The target was a YcfA family protein from the candidate phyla of Bacteria, and the sequence used may be just one domain of it. The site was a patch of loops and strands flanked by helices, with several acidic and basic side chains.

Target sequence: MKLPPSAKNITARRLISALKRDGFHLTTGRRGVLLFRHPDGRKVEVHFHHSGQTFPPKTLKAMIEDAAWTIEDLKRLKLIP

Starting antibody Fv: VH: QVQLQESGPGLVAPSQSLSITCTVSGFSLTDVHINWVRQPPGKGLEWLGMILLNGKTNYNSALKSRLSISKDNSKSQVFLKMNSLHTDDTARYYCARSDRTLLKYWGQGTTLTVSS VL: DIVLTQSPASLSASVGETVTITCRASGNINDYLAWYQQKQGKSPQLLVYYADNLADGVPSRFSGSGSGTQYSLKINSLQPEDFGSYYCQHYYNLPWTFGGGTKLEIK

Numbering runs sequentially along each chain, and residues without a VH or VL label belong to the target. Every structure and binding effect described here was computed, not measured.

At the start, VH His33, VH Asn58, VH Thr101, VL Leu94 and VL Trp96 surrounded the target's Pro39–Asp40–Gly41 stretch. In CDR-H2, VH Leu52 rested on Arg42, VH Leu53 and VH Asn54 met Ala68, and VH Lys56 formed a salt bridge with Asp66. VL Tyr32 hydrogen-bonded to His25, while VH Arg100 sat near the similarly charged Arg76. Each round was compared with the template, meaning the best design up to that point.

Round 1 tested VL p.Tyr91Arg, which came out far behind in the prediction. This CDR-L3 tyrosine had only grazed Pro39, yet with arginine the model could not place the antibody reliably. Such a light contact does not explain the loss; the ring may have supported the surrounding loops in a way that a flexible, charged chain could not.

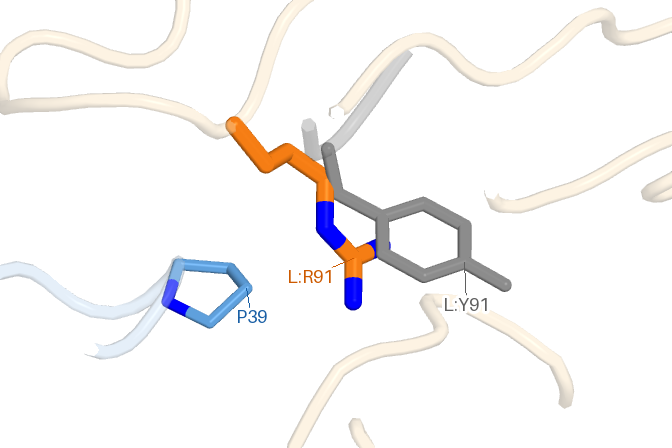
VL p.Tyr91Arg beside the target's Pro39, with the old side chain in gray, the new one in orange and target residues in blue. Only one of the repeated predictions is pictured each time, with dashes for its possible hydrogen bonds; the text goes by what most predictions agree on, which may be fewer bonds.

Round 2 combined VH p.Met50Pro, VH p.Leu52Ser, VL p.Tyr92Arg and VL p.Leu94Gly, and predicted binding was greatly reduced. VH Leu52 had lain against Arg42 and VL Leu94 against Asp40 and Gly41, while VH Met50 and VL Tyr92 had brushed Asp40 and Pro39, respectively. No dependable complex emerged. Shrinking both leucines plausibly removed useful surface, and proline could have strained the backbone, but these effects were not separated.

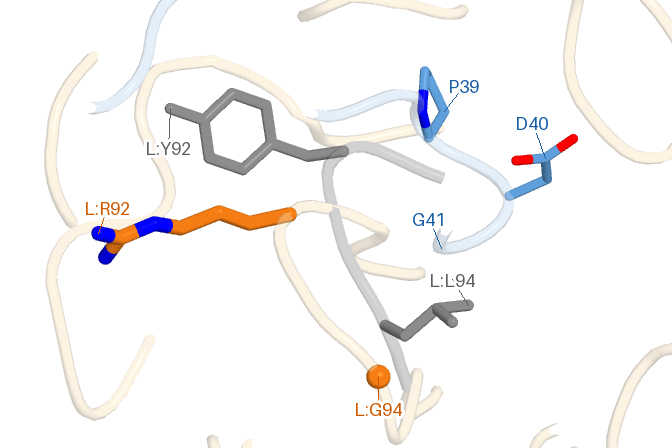
VL p.Leu94Gly and VL p.Tyr92Arg with the target's Pro39, Asp40 and Gly41.

In round 3, VH p.Leu52Asn, VH p.Asn54Tyr, VL p.Tyr92Gln and VL p.Asn93Trp together were predicted to bind much worse. The set put a polar amide where leucine had met Arg42, and large rings at positions that had touched Ala68 and skimmed Pro39. Crowding or lost packing might be responsible, though the binding geometry was too uncertain to tell.

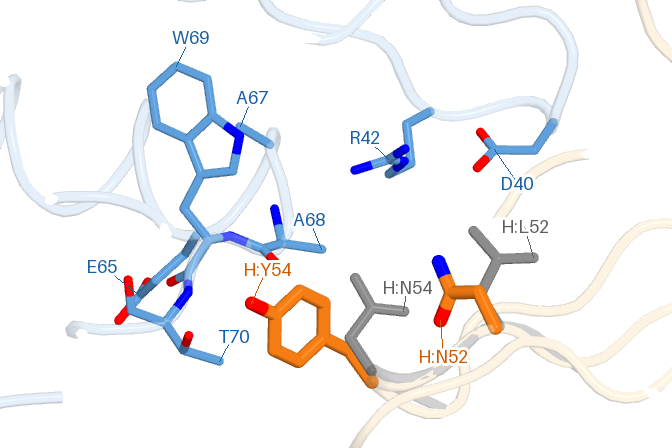
VH p.Asn54Tyr and VH p.Leu52Asn overlaid on the earlier design's pose, near target residues including Arg42, Glu65 and Ala68.

Round 4 made the single mutation VL p.Leu94Arg, which was expected to hurt badly. Leucine had fitted against Asp40 and Gly41, and the arginine variant found no convincing placement. A positive charge beside an aspartate looks attractive, but this spot probably suited a compact nonpolar group, since glycine lets a neighbour lie close against the backbone.

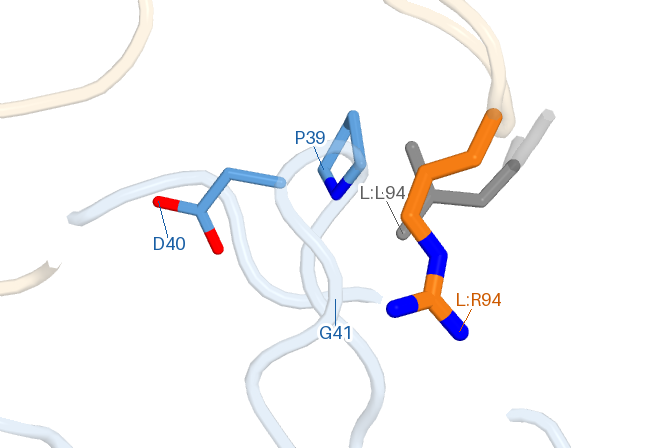
VL p.Leu94Arg next to the target's Pro39, Asp40 and Gly41.

With VH p.Asn58Asp and VL p.Tyr32Leu in round 5, the antibody was far less likely to bind, by the model. The asparagine had hydrogen-bonded to the Asp40 backbone and the tyrosine to His25; the variant's orientation was unresolved. Aspartate lacks asparagine's donor group and would bring negative charge near Asp40, while leucine has no hydroxyl to offer His25. Either could have mattered.

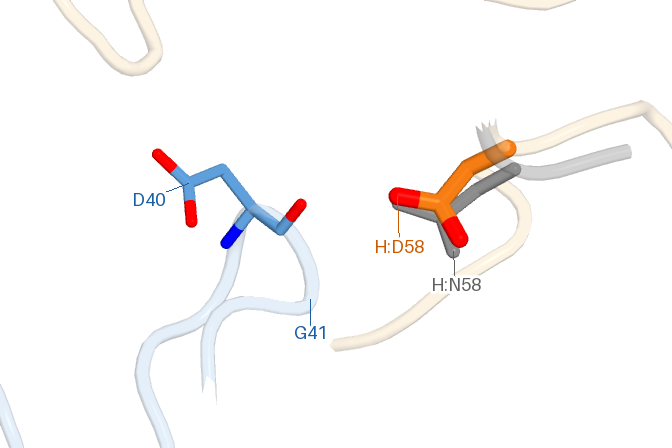
VH p.Asn58Asp with the target's Asp40 and Gly41.

Round 6 tried VH p.Leu53Asn, and predicted binding improved. Where leucine had simply leaned on Ala68, asparagine made a hydrogen bond to that residue's backbone. Exposed backbone in a loop can offer a polar partner even when the side chain is nonpolar, which likely explained the gain. This design became the template.

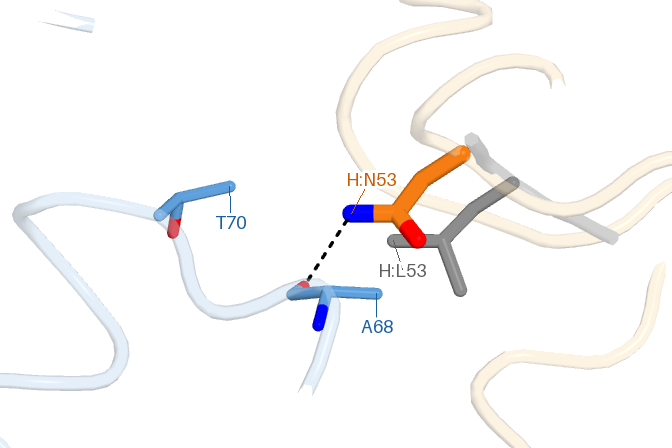
VH p.Leu53Asn beside the target's Ala68 and Thr70.

Round 7 brought VH p.Asn58Asp, VH p.Arg100Lys, VL p.Tyr91Lys and VL p.Leu94Asn, a set that fell far behind in the prediction. In this template, VH Arg100 of CDR-H3 lay against Arg42 and formed a salt bridge with Asp73, despite the positive charges of Arg42 and Arg76. Lysine kept the charge but not the flat guanidinium group. The other mutations altered contacts along Pro39 to Gly41, and without a trustworthy complex no single cause stood out.

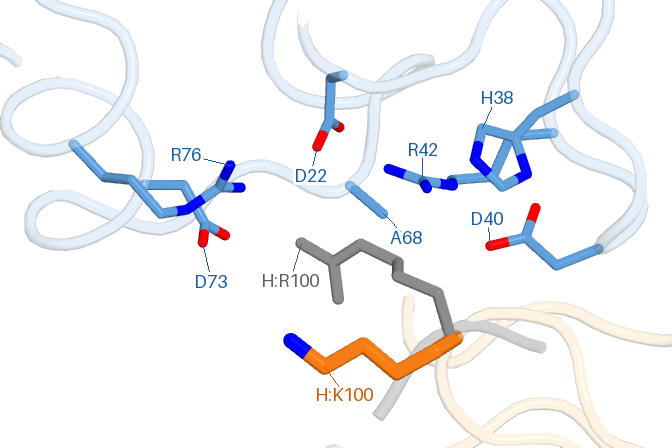
VH p.Arg100Lys among target residues including Arg42, Asp73 and Arg76.

VL p.Asp31Ser, in round 8, left predicted binding essentially unchanged. Neither residue at this CDR-L1 position made lasting contact with the target, so removing the charge apparently mattered little. The template kept its aspartate.

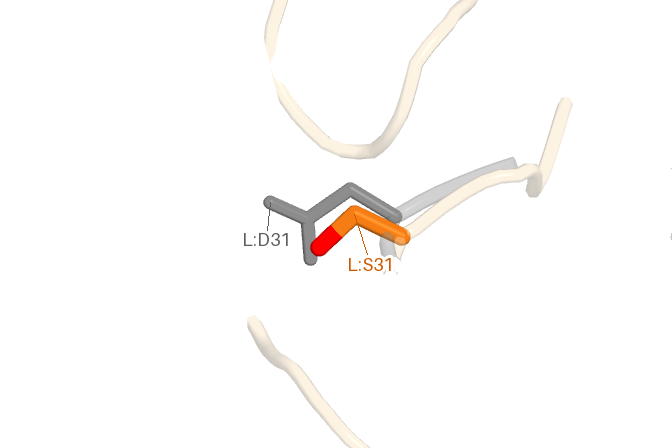
VL p.Asp31Ser, with no target residue close enough to be drawn.

Round 9 tested VL p.Tyr92His, which came out about level in the prediction. Both rings only skimmed Pro39, suggesting that a smaller, more polar ring could serve equally well. The mutation was not retained from this round.

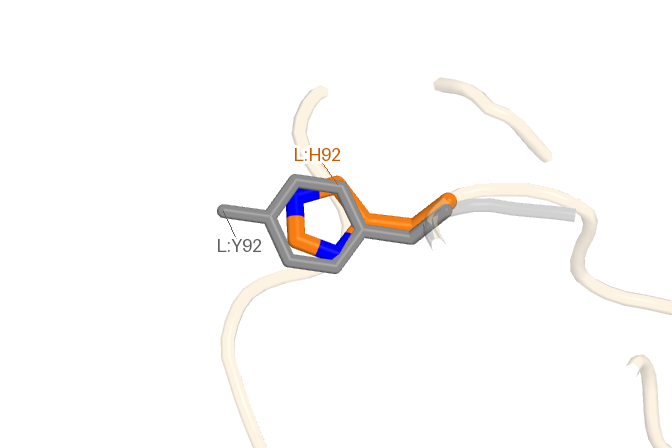
VL p.Tyr92His, with no target residue within drawing range.

In round 10, VL p.Tyr91Leu was predicted to bind far worse. Leucine brushed Pro39 just as tyrosine had, and the differences appeared elsewhere. VH His33 stopped packing against Asp40, and VH Arg100 lost both its Asp73 salt bridge and its closeness to Arg42. This suggested that VL position 91 influenced how the neighbouring VH loops sat on the target.

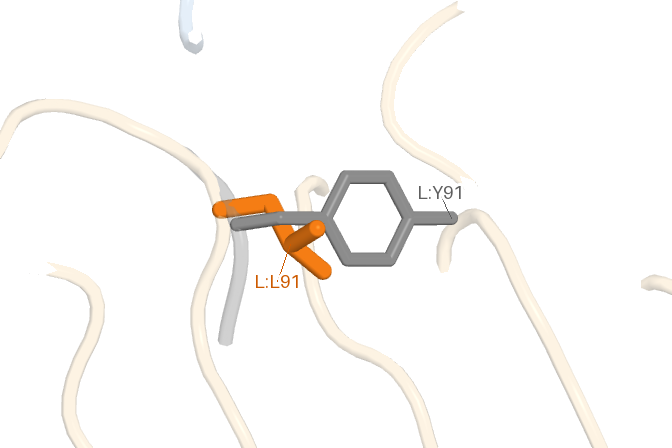
VL p.Tyr91Leu, shown without target residues because none is near enough.

Round 11 paired VH p.Arg100Gln with VL p.Tyr92Val, and predicted binding was reduced. Glutamine removed the like-charge pairings and hydrogen-bonded to Asp22, but gave up the Asp73 salt bridge and the packing on Arg42. Valine still grazed Pro39, while VH His33 lost its hydrogen bond and packing with Asp40. The losses seem to have outweighed any relief from repulsion, although neither mutation was tested alone.

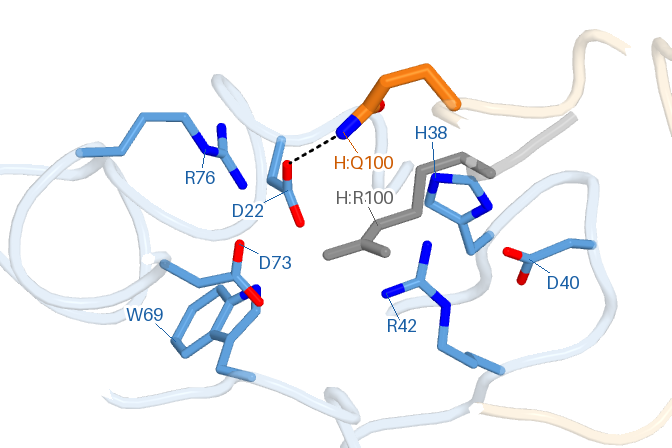
VH p.Arg100Gln with target residues including Asp22, Arg42, Asp73 and Arg76.

The mutations in round 12 were VH p.Asn53Ile, VH p.Thr101Phe, VL p.Asn93Lys and VL p.Trp96Lys, together expected to hurt severely. The model settled on no clear arrangement. Isoleucine could not reproduce the side-chain hydrogen bond to Ala68, and lysine was an unlikely substitute for a tryptophan that had bonded to the Pro39 backbone and covered Asp40. The remaining mutations added bulk and charge near Pro39, with unknown individual effects.

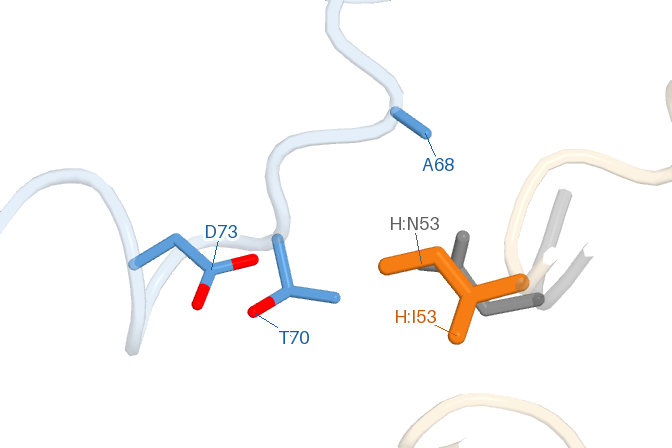
VH p.Asn53Ile overlaid on the earlier design's pose, with the target's Ala68, Thr70 and Asp73.

Round 13 introduced VH p.Leu52Phe, VH p.Arg100Gly, VL p.Tyr91Asn and VL p.Leu94Val, making binding much less likely by the model. Both VH positions had pressed against Arg42, and one now grew while the other lost its side chain. The VL residues beside Pro39 to Gly41 both shrank. The fit may have suffered in several places, but no reliable structure was available to show where.

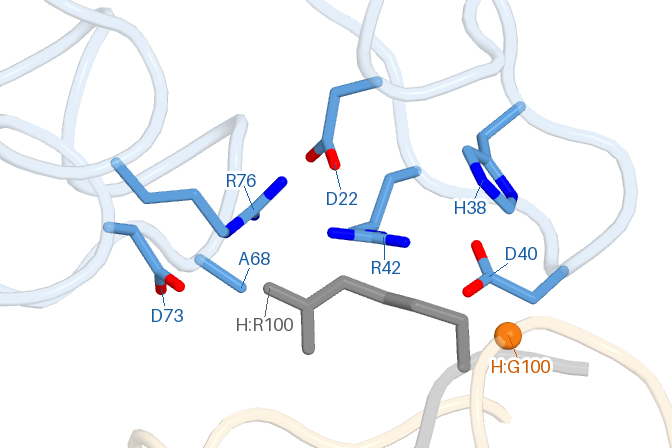
VH p.Arg100Gly amid target residues including Arg42, Asp73 and Arg76.

For round 14, with VH p.Met50His, VH p.Asn53Trp, VH p.Asn54Gly and VL p.Tyr91Ile, predicted binding dropped sharply. In the template, VH Asn53 and VH Asn54 had hydrogen-bonded to the backbone of Ala68 and Glu65, respectively, VH Met50 had rested on Asp40, and VL Tyr91 had brushed Pro39. Replacing both amides plausibly undid the CDR-H2 attachment, though the variant's placement was uncertain and the other mutations could have contributed.

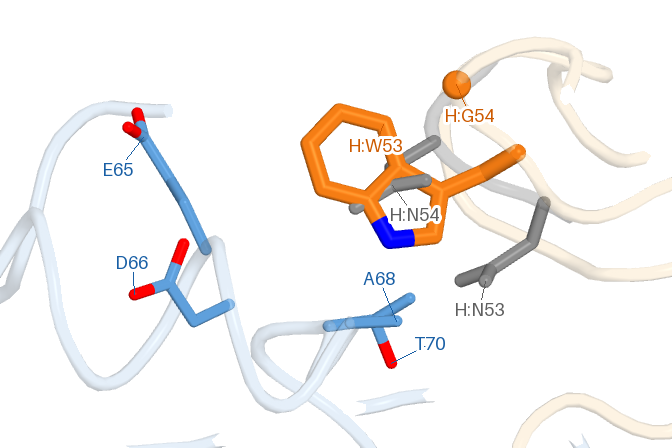
VH p.Asn53Trp and VH p.Asn54Gly near the target's Glu65, Asp66, Ala68 and Thr70.

Round 15 combined VH p.His33Phe, VH p.Thr101Leu, VL p.Asn30Arg and VL p.Tyr91Leu, and came out ahead in the prediction. In CDR-H1, phenylalanine gave up histidine's hydrogen bond to Asp40 but spread across Asp40, Arg42 and Ala68. VH Leu101 reached His38 as well as the Pro39 that threonine had touched. VL position 30 had no persistent contact before or after, and VL Leu91 still grazed Pro39.

Broader nonpolar packing was a plausible reason, but no one mutation could be credited. VL p.Tyr91Leu had been strongly unfavourable alone, so its effect appeared to depend on its neighbours. All four mutations entered the template.

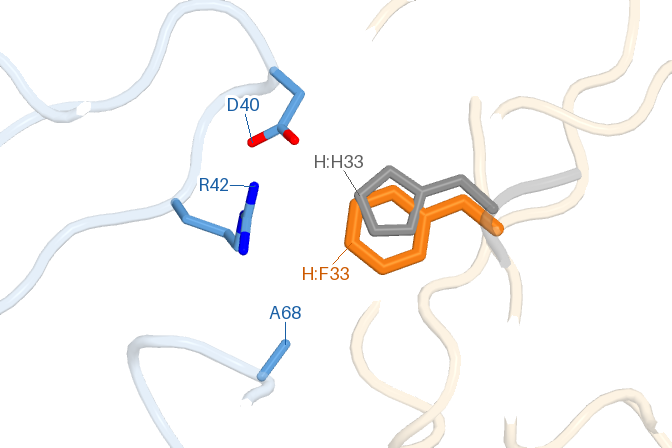
VH p.His33Phe with the target's Asp40, Arg42 and Ala68.

In round 16, VH p.Leu102Ile with VL p.Tyr92His was predicted to bind better. VH position 102 made no regular target contact with either side chain, and VL position 92 kept its faint touch on Pro39, so the contacts did not explain the gain. The histidine had been neutral in round 9, but on a different template, which left the credit unsettled. Both mutations were kept.

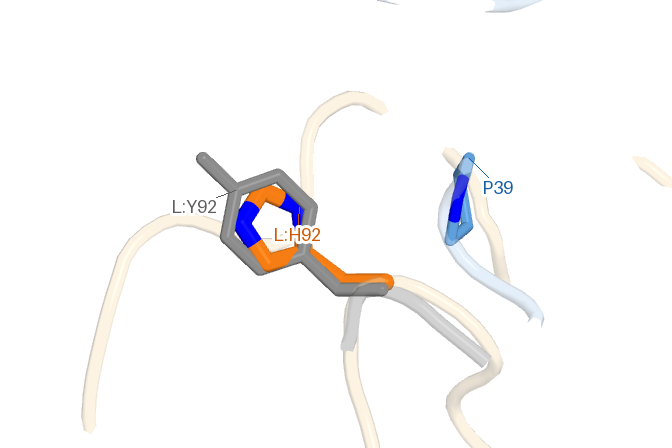
VL p.Tyr92His beside the target's Pro39.

The round 16 design was the best overall, predicted to bind far better than the start and with a confidently modelled interface. It carried VH p.His33Phe, p.Leu53Asn, p.Thr101Leu and p.Leu102Ile, along with VL p.Asn30Arg, p.Tyr91Leu and p.Tyr92His.

Final sequence: VH: QVQLQESGPGLVAPSQSLSITCTVSGFSLTDVFINWVRQPPGKGLEWLGMILNNGKTNYNSALKSRLSISKDNSKSQVFLKMNSLHTDDTARYYCARSDRLILKYWGQGTTLTVSS VL: DIVLTQSPASLSASVGETVTITCRASGNIRDYLAWYQQKQGKSPQLLVYYADNLADGVPSRFSGSGSGTQYSLKINSLQPEDFGSYYCQHLHNLPWTFGGGTKLEIK

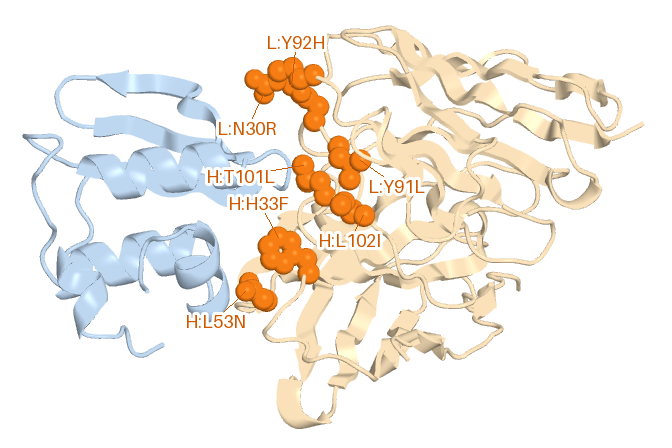
The whole final complex, with the target in pale blue, the binder in pale orange and side chains that differ from the start as orange spheres.

For this target, the predictions favoured close, mostly nonpolar packing from His38 through Arg42. In the final model, VH Leu101 covered His38 and Pro39, VH Met50 and VL Trp96 met Asp40, and VL Leu94 lay along Asp40 and Gly41. VH Leu52 and VH Phe33 rested on Arg42, with the latter also reaching Ala68.

Around that packing, they favoured neutral side chains able to hydrogen-bond to exposed backbone: VH Asn53 to Ala68, VH Asn54 to Glu65, VH Asn58 to Asp40 and VL Trp96 to Pro39. Of these, only VH Asn53 had its benefit isolated. VH Lys56 supplied a positive partner for Asp66, and His25 was met by a hydrogen bond from VL Tyr32 and, in the final model, packing from VL Arg30.

The predictions argued most clearly against arginine at VL 91 or VL 94, and against shrinking VL Tyr91 to leucine with no accompanying changes. More tentatively, they favoured keeping the CDR-H2 asparagines, and keeping VH Arg100 despite its closeness to Arg76, since every variant that replaced one of them came out behind, though always with other mutations present.